# Design review: a minibinder against a prolyl 4-hydroxylase domain protein

The starting design is a 73-residue minibinder built from β-strands and a helix, and the modeling cannot place it reliably on its target. That target is prolyl 4-hydroxylase alpha subunit Fe(2+) 2OG dioxygenase domain-containing protein, possibly just one domain of it. All structures and binding outcomes here are computed predictions, not measurements.

Target sequence: MVEKMKAQTQIFGRIVKRYNLPLDAIDDLNNRYEEHKKDLASFGPRLAGRLDSELEFTHMIGKTKISKYIVDCMNDYIETLEKTGLYEGSKKLEILSCWINDMKEGEYNPPHTHHDRTGWSTVLFLKVPEFVDDTKDPHKFKDGKLGFIWPDGVACHWMDPEVGHFYIFEARHSHCVMPFKTKIKGAVRRSMSFNFIEQPEVIKNV

Starting binder: MRRVSAAFYLSRDGEIYYESDSDDAMVLVNEDGEAYGFDDFDELLEAADSIDGEFVIIFKDDNYTFVIRVRRR

Each variant makes one binder mutation in the parent sequence, meaning the best design up to that point.

## Y17N

Once Y17N is made, the predicted interaction stays about as it is in the parent sequence. Asn17, on strand 2, only grazes target Gln199 and Pro200, and Tyr17 is retained.

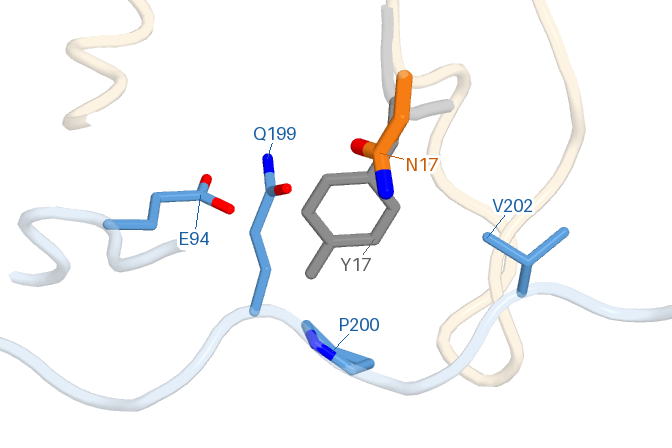
Y17N near target Glu94, Gln199, Pro200 and Val202, with the old side chain gray, the new one orange and target residues blue. Dashes in these pictures mark polar contacts in a single prediction; the discussion ignores those that don't recur across predictions.

## A48D

The modeled complex suggests that A48D loosens binding relative to the parent sequence, so it is dropped. Neither design docks reliably, leaving no contacts to compare. Aspartate is a poorer helix former than alanine and may unsettle the binder's helix, where this residue lies.

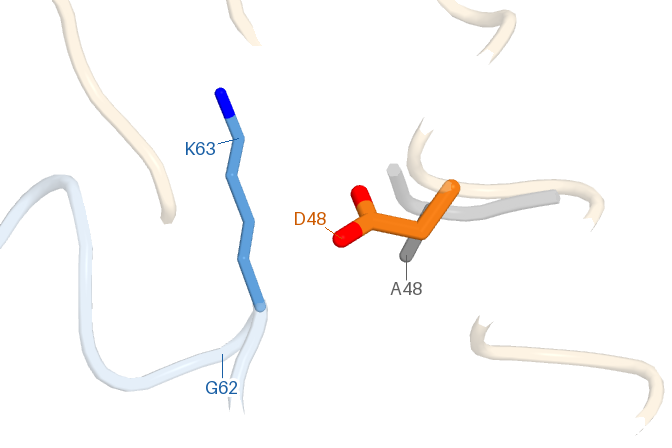
A48D with target Gly62 and Lys63.

## S11N

S11N is predicted to be neutral for binding and is not kept. It exchanges one small polar side chain for another on strand 1, and the binder's placement remains uncertain.

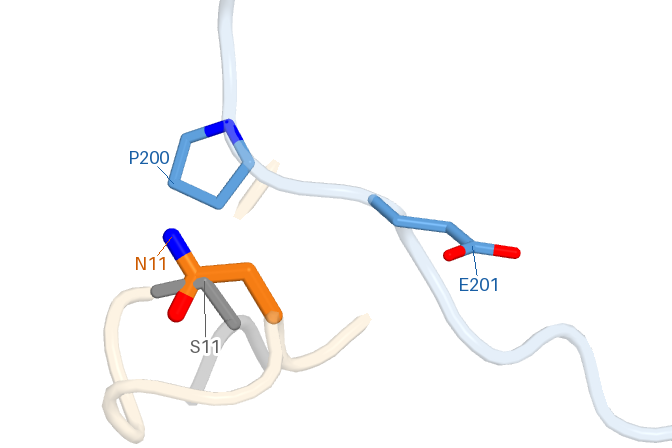
S11N with target Pro200 and Glu201.

## L45A

Versus the parent sequence, L45A is expected to bind worse, so Leu45 stays. With no dependable pose for either design, the cause is unclear. Shortening this helix residue may remove hydrophobic packing needed by the fold or the interface.

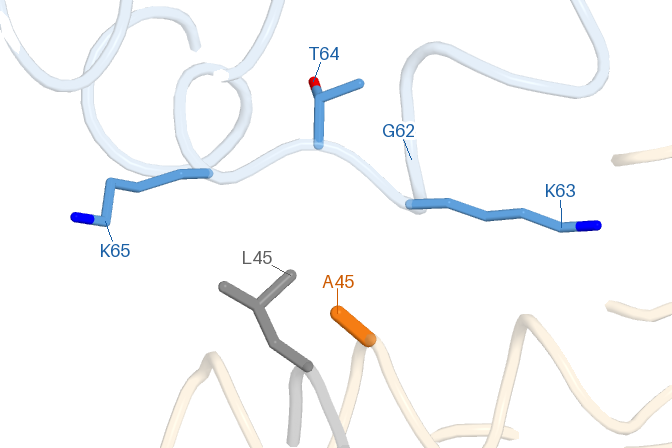
L45A with target Gly62, Lys63, Thr64 and Lys65.

## F8E

Once F8E is made, the predicted interaction is greatly strengthened, and this variant becomes the parent sequence. The binder now takes a defined position, yet Glu8 on strand 1 has no lasting contact with the target, so direct contacts do not explain the gain. Replacing an aromatic ring with a charged group may favor one arrangement of the strand.

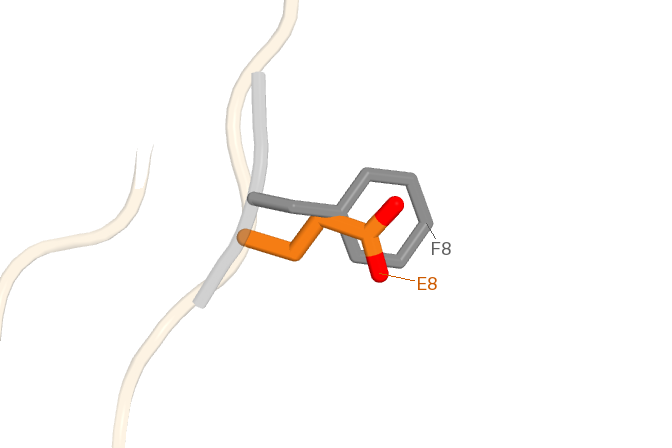
F8E, with no target residue near enough to draw.

## V70S

The modeled complex suggests that V70S tightens binding, and it is carried forward. On strand 6, Val70 rests against target His59 and Gly62. Ser70 still touches His59 and adds a hydrogen bond to its backbone, while binder Phe55 gains contact with Gly62 and binder Met26 leaves target Lys68. A small polar residue may let this part of the sheet settle better against the target helix.

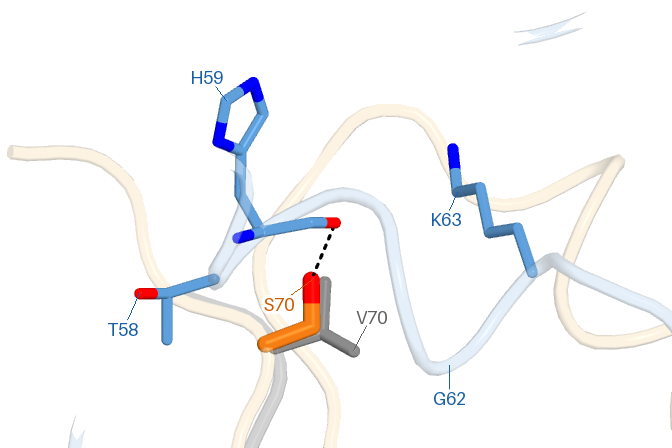
V70S with target Thr58, His59, Gly62 and Lys63.

## F55S

F55S is computed to be unfavorable for binding and is discarded. Phe55, on strand 5, covers target Gly62 and Lys63, whereas Ser55 makes no persistent contact. Glycine leaves an open patch on a helix, which a broad ring can probably fill and serine cannot.

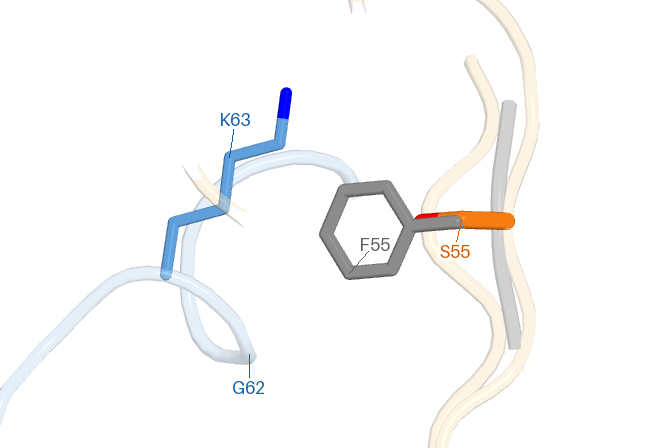
F55S with target Gly62 and Lys63.

## T65I

Versus the parent sequence, T65I is predicted to bind about equally well, and Thr65 remains. Either residue on strand 6 forms backbone hydrogen bonds with target Lys91 and Leu93 and lies against Lys92. This strand pairing runs through the main chain, which likely explains why both β-branched side chains serve.

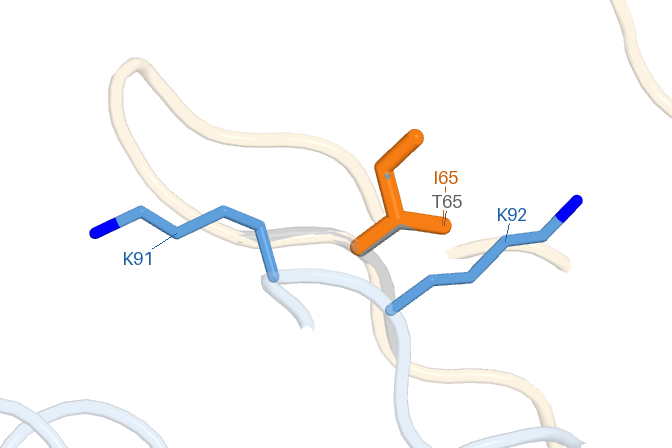
T65I with target Lys91 and Lys92.

## D61T

Once D61T is made, the modeled interaction is strengthened, giving a new parent sequence. In this loop, Asp61 hydrogen-bonds to target Asn75, and Thr61 both bonds to it and packs against it. An uncharged side chain that adds packing may suit this helix surface better.

Other contacts shift too. Binder Tyr64 trades packing against target Asn75 and Glu82 for Leu93, and binder Arg72 forms a salt bridge with target Glu56 while nearing the like-charged Arg46. Binder Ser70 loses its hydrogen bond to His59, so that bond appears dispensable.

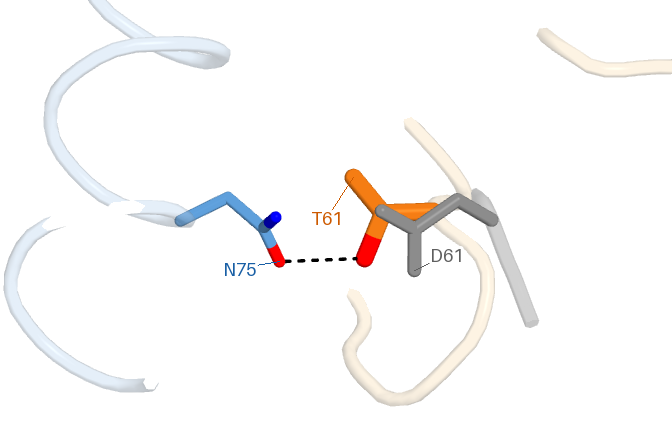
D61T with target Asn75.

## T61Q

The modeled complex suggests that T61Q leaves binding essentially unchanged, so Thr61 is kept. Gln61 lies against target Val71 and Asn75 and hydrogen-bonds to Asp72 in place of Asn75, with mixed gains and losses elsewhere. This fits a preference for a neutral polar residue that also packs, whichever partner it bonds to.

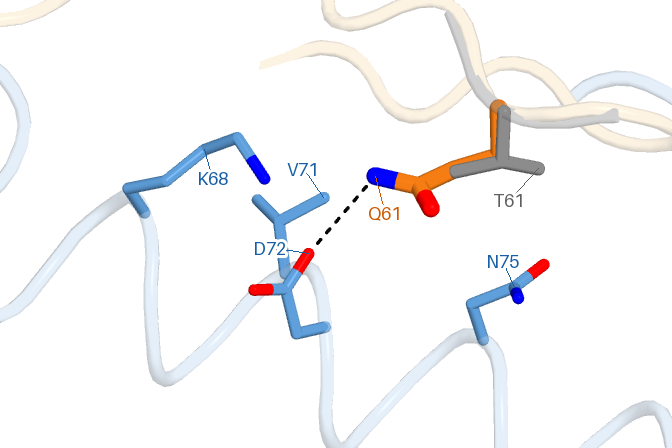
T61Q with target Lys68, Val71, Asp72 and Asn75.

## D13W

D13W is predicted to be neutral for binding and is not adopted. Loop residue Asp13 only brushes target Pro200, while Trp13 packs against it. Binder Ser70 and Arg72 gain contacts with target His59, but the salt bridges from binder Arg72 and Arg73 to target Glu56 and Glu94 disappear. These changes may offset each other.

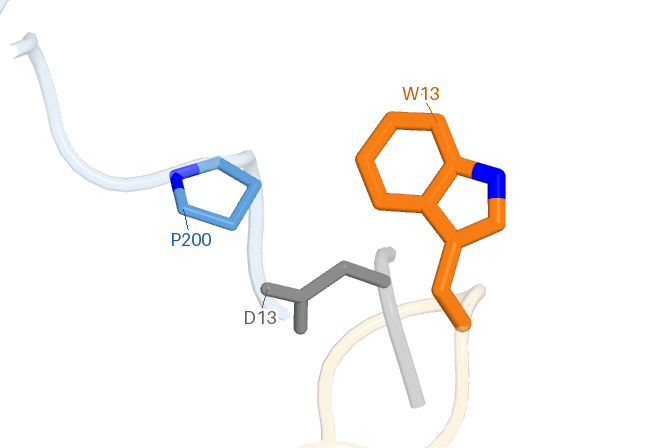
D13W with target Pro200.

## Y17L

Versus the parent sequence, Y17L is expected to bind about as well, and Tyr17 stays. The tyrosine hydrogen-bonds to target Glu94 and lies against it, Gln199 and Pro200. Leucine only skims these residues and Val202. New contacts, including binder Arg12 against target Glu201 and a salt bridge from binder Asp13 to target Arg117, may compensate, or the tyrosine may simply contribute little.

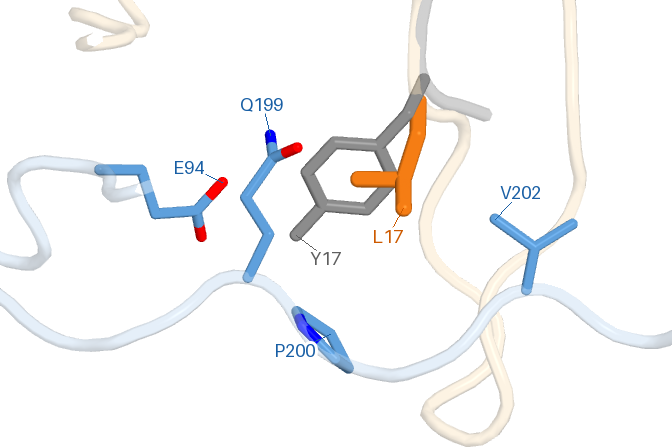
Y17L with target Glu94, Gln199, Pro200 and Val202.

## N63R

Once N63R is made, the predicted interaction is preserved, and the parent sequence stands. Loop residue Asn63 scarcely reaches target Glu79 and Lys91. Arg63 forms a salt bridge with target Glu82 but brings its positive charge near Lys91, so attraction and repulsion plausibly cancel.

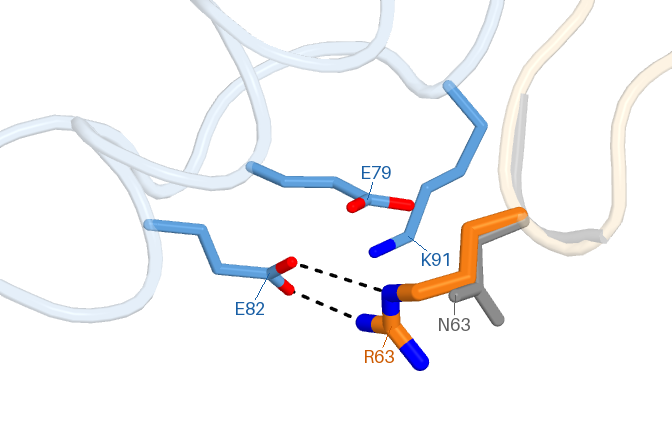
N63R with target Glu79, Glu82 and Lys91.

## F59H

The modeled complex suggests that F59H makes little difference to binding, and it is not carried forward. Phe59, on strand 5, contacts target Lys68 and Val71. His59 keeps only Val71, while binder Ile68 gains contact with target Gly62. A smaller, more polar ring seems adequate here.

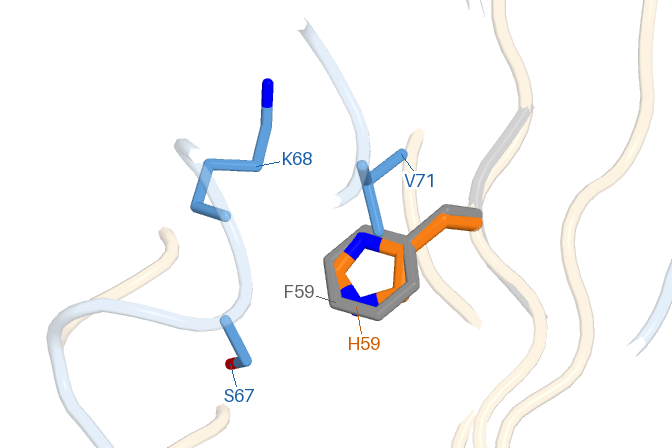
F59H with target Ser67, Lys68 and Val71.

## S20P

S20P is predicted to be favorable for binding and joins the parent sequence. Neither serine nor proline at this strand 2 position holds a contact with the target, so the effect appears indirect. Binder Glu8 gains hydrogen bonding with target Asn205, including between their backbones, and binder Tyr9 packs against Ile203. Meanwhile, binder Arg72 and Arg73 lose their salt bridges, and Arg72 moves away from target Arg46. Proline may restrict the backbone in a way that presents strand 1 to the target's C-terminal tail.

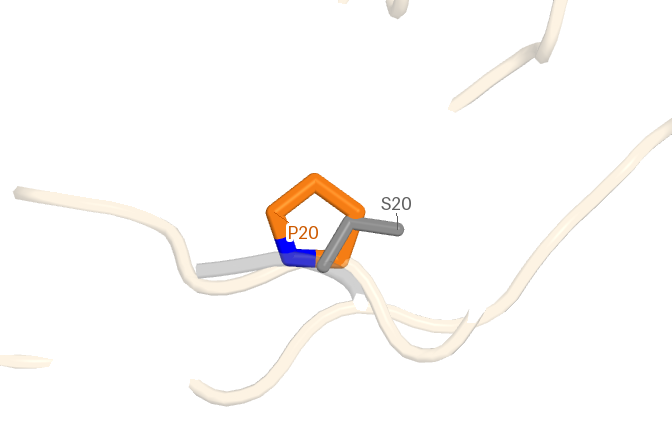
S20P, with no target residue within drawing range.

## I57E

Versus the parent sequence, I57E is predicted to bind far worse and is rejected. Both side chains reach from strand 5 to target Gly62, but glutamate probably pays heavily for burying a charge without a partner. The contacts of binder Glu8 and Tyr9 with target Asn205 and Ile203 also vanish.

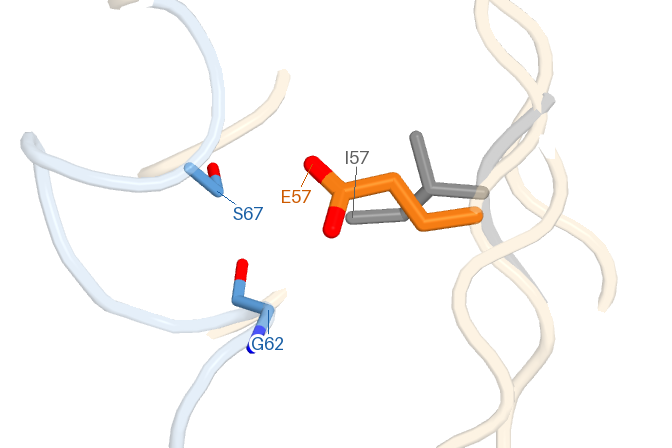
I57E with target Gly62 and Ser67.

## F8E+S20P+D61T+V70S

The best design is F8E+S20P+D61T+V70S. It is predicted to bind far better than the start, and its interface is modeled with confidence.

Final binder: MRRVSAAEYLSRDGEIYYEPDSDDAMVLVNEDGEAYGFDDFDELLEAADSIDGEFVIIFKTDNYTFVIRSRRR

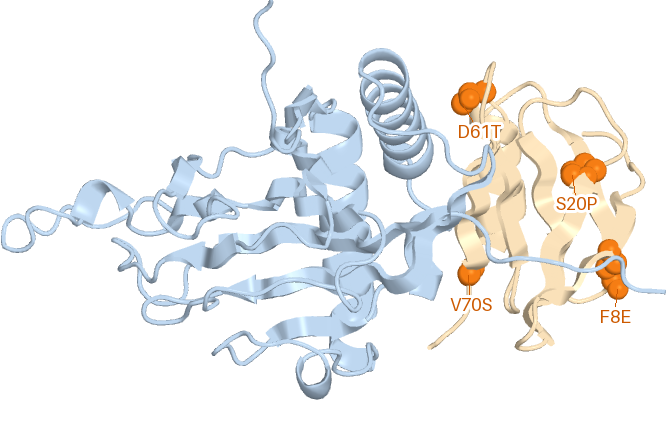
The whole final complex, with the target pale blue, the binder pale orange and side chains that differ from the start as orange spheres.

## What the target wants from a binder

The predictions favor a binder that pairs its backbone with the target's. Binder Thr65 and Val67 run along target Lys91, Leu93 and Ile95, while binder Glu8 and Leu10 pair with Asn205 and Ile203 of the tail. Hydrophobic side chains cover the neighboring helical surface: binder Phe55 and Ile57 over target Gly62, Leu45 against target Lys63 to Lys65, and Tyr64 and Phe66 along the helix bearing target Val71 and Ile78. Positions 64 and 66 are untested, so their roles rest on the modeled contacts alone.

Around this core, the models prefer a small polar residue at binder position 70 and an uncharged hydrogen-bonding one, threonine or glutamine, at 61. They also favor Glu8 and Pro20, which may act through the binder's conformation. Positions 11, 13, 17, 59, 63 and 65 tolerate the substitutions tried without benefiting, although 11 is tested only before the binder has a defined pose. The changes to avoid, by these predictions, are shrinking Leu45 or Phe55, putting aspartate in the helix at 48 and, above all, placing a negative charge at 57 against target Gly62.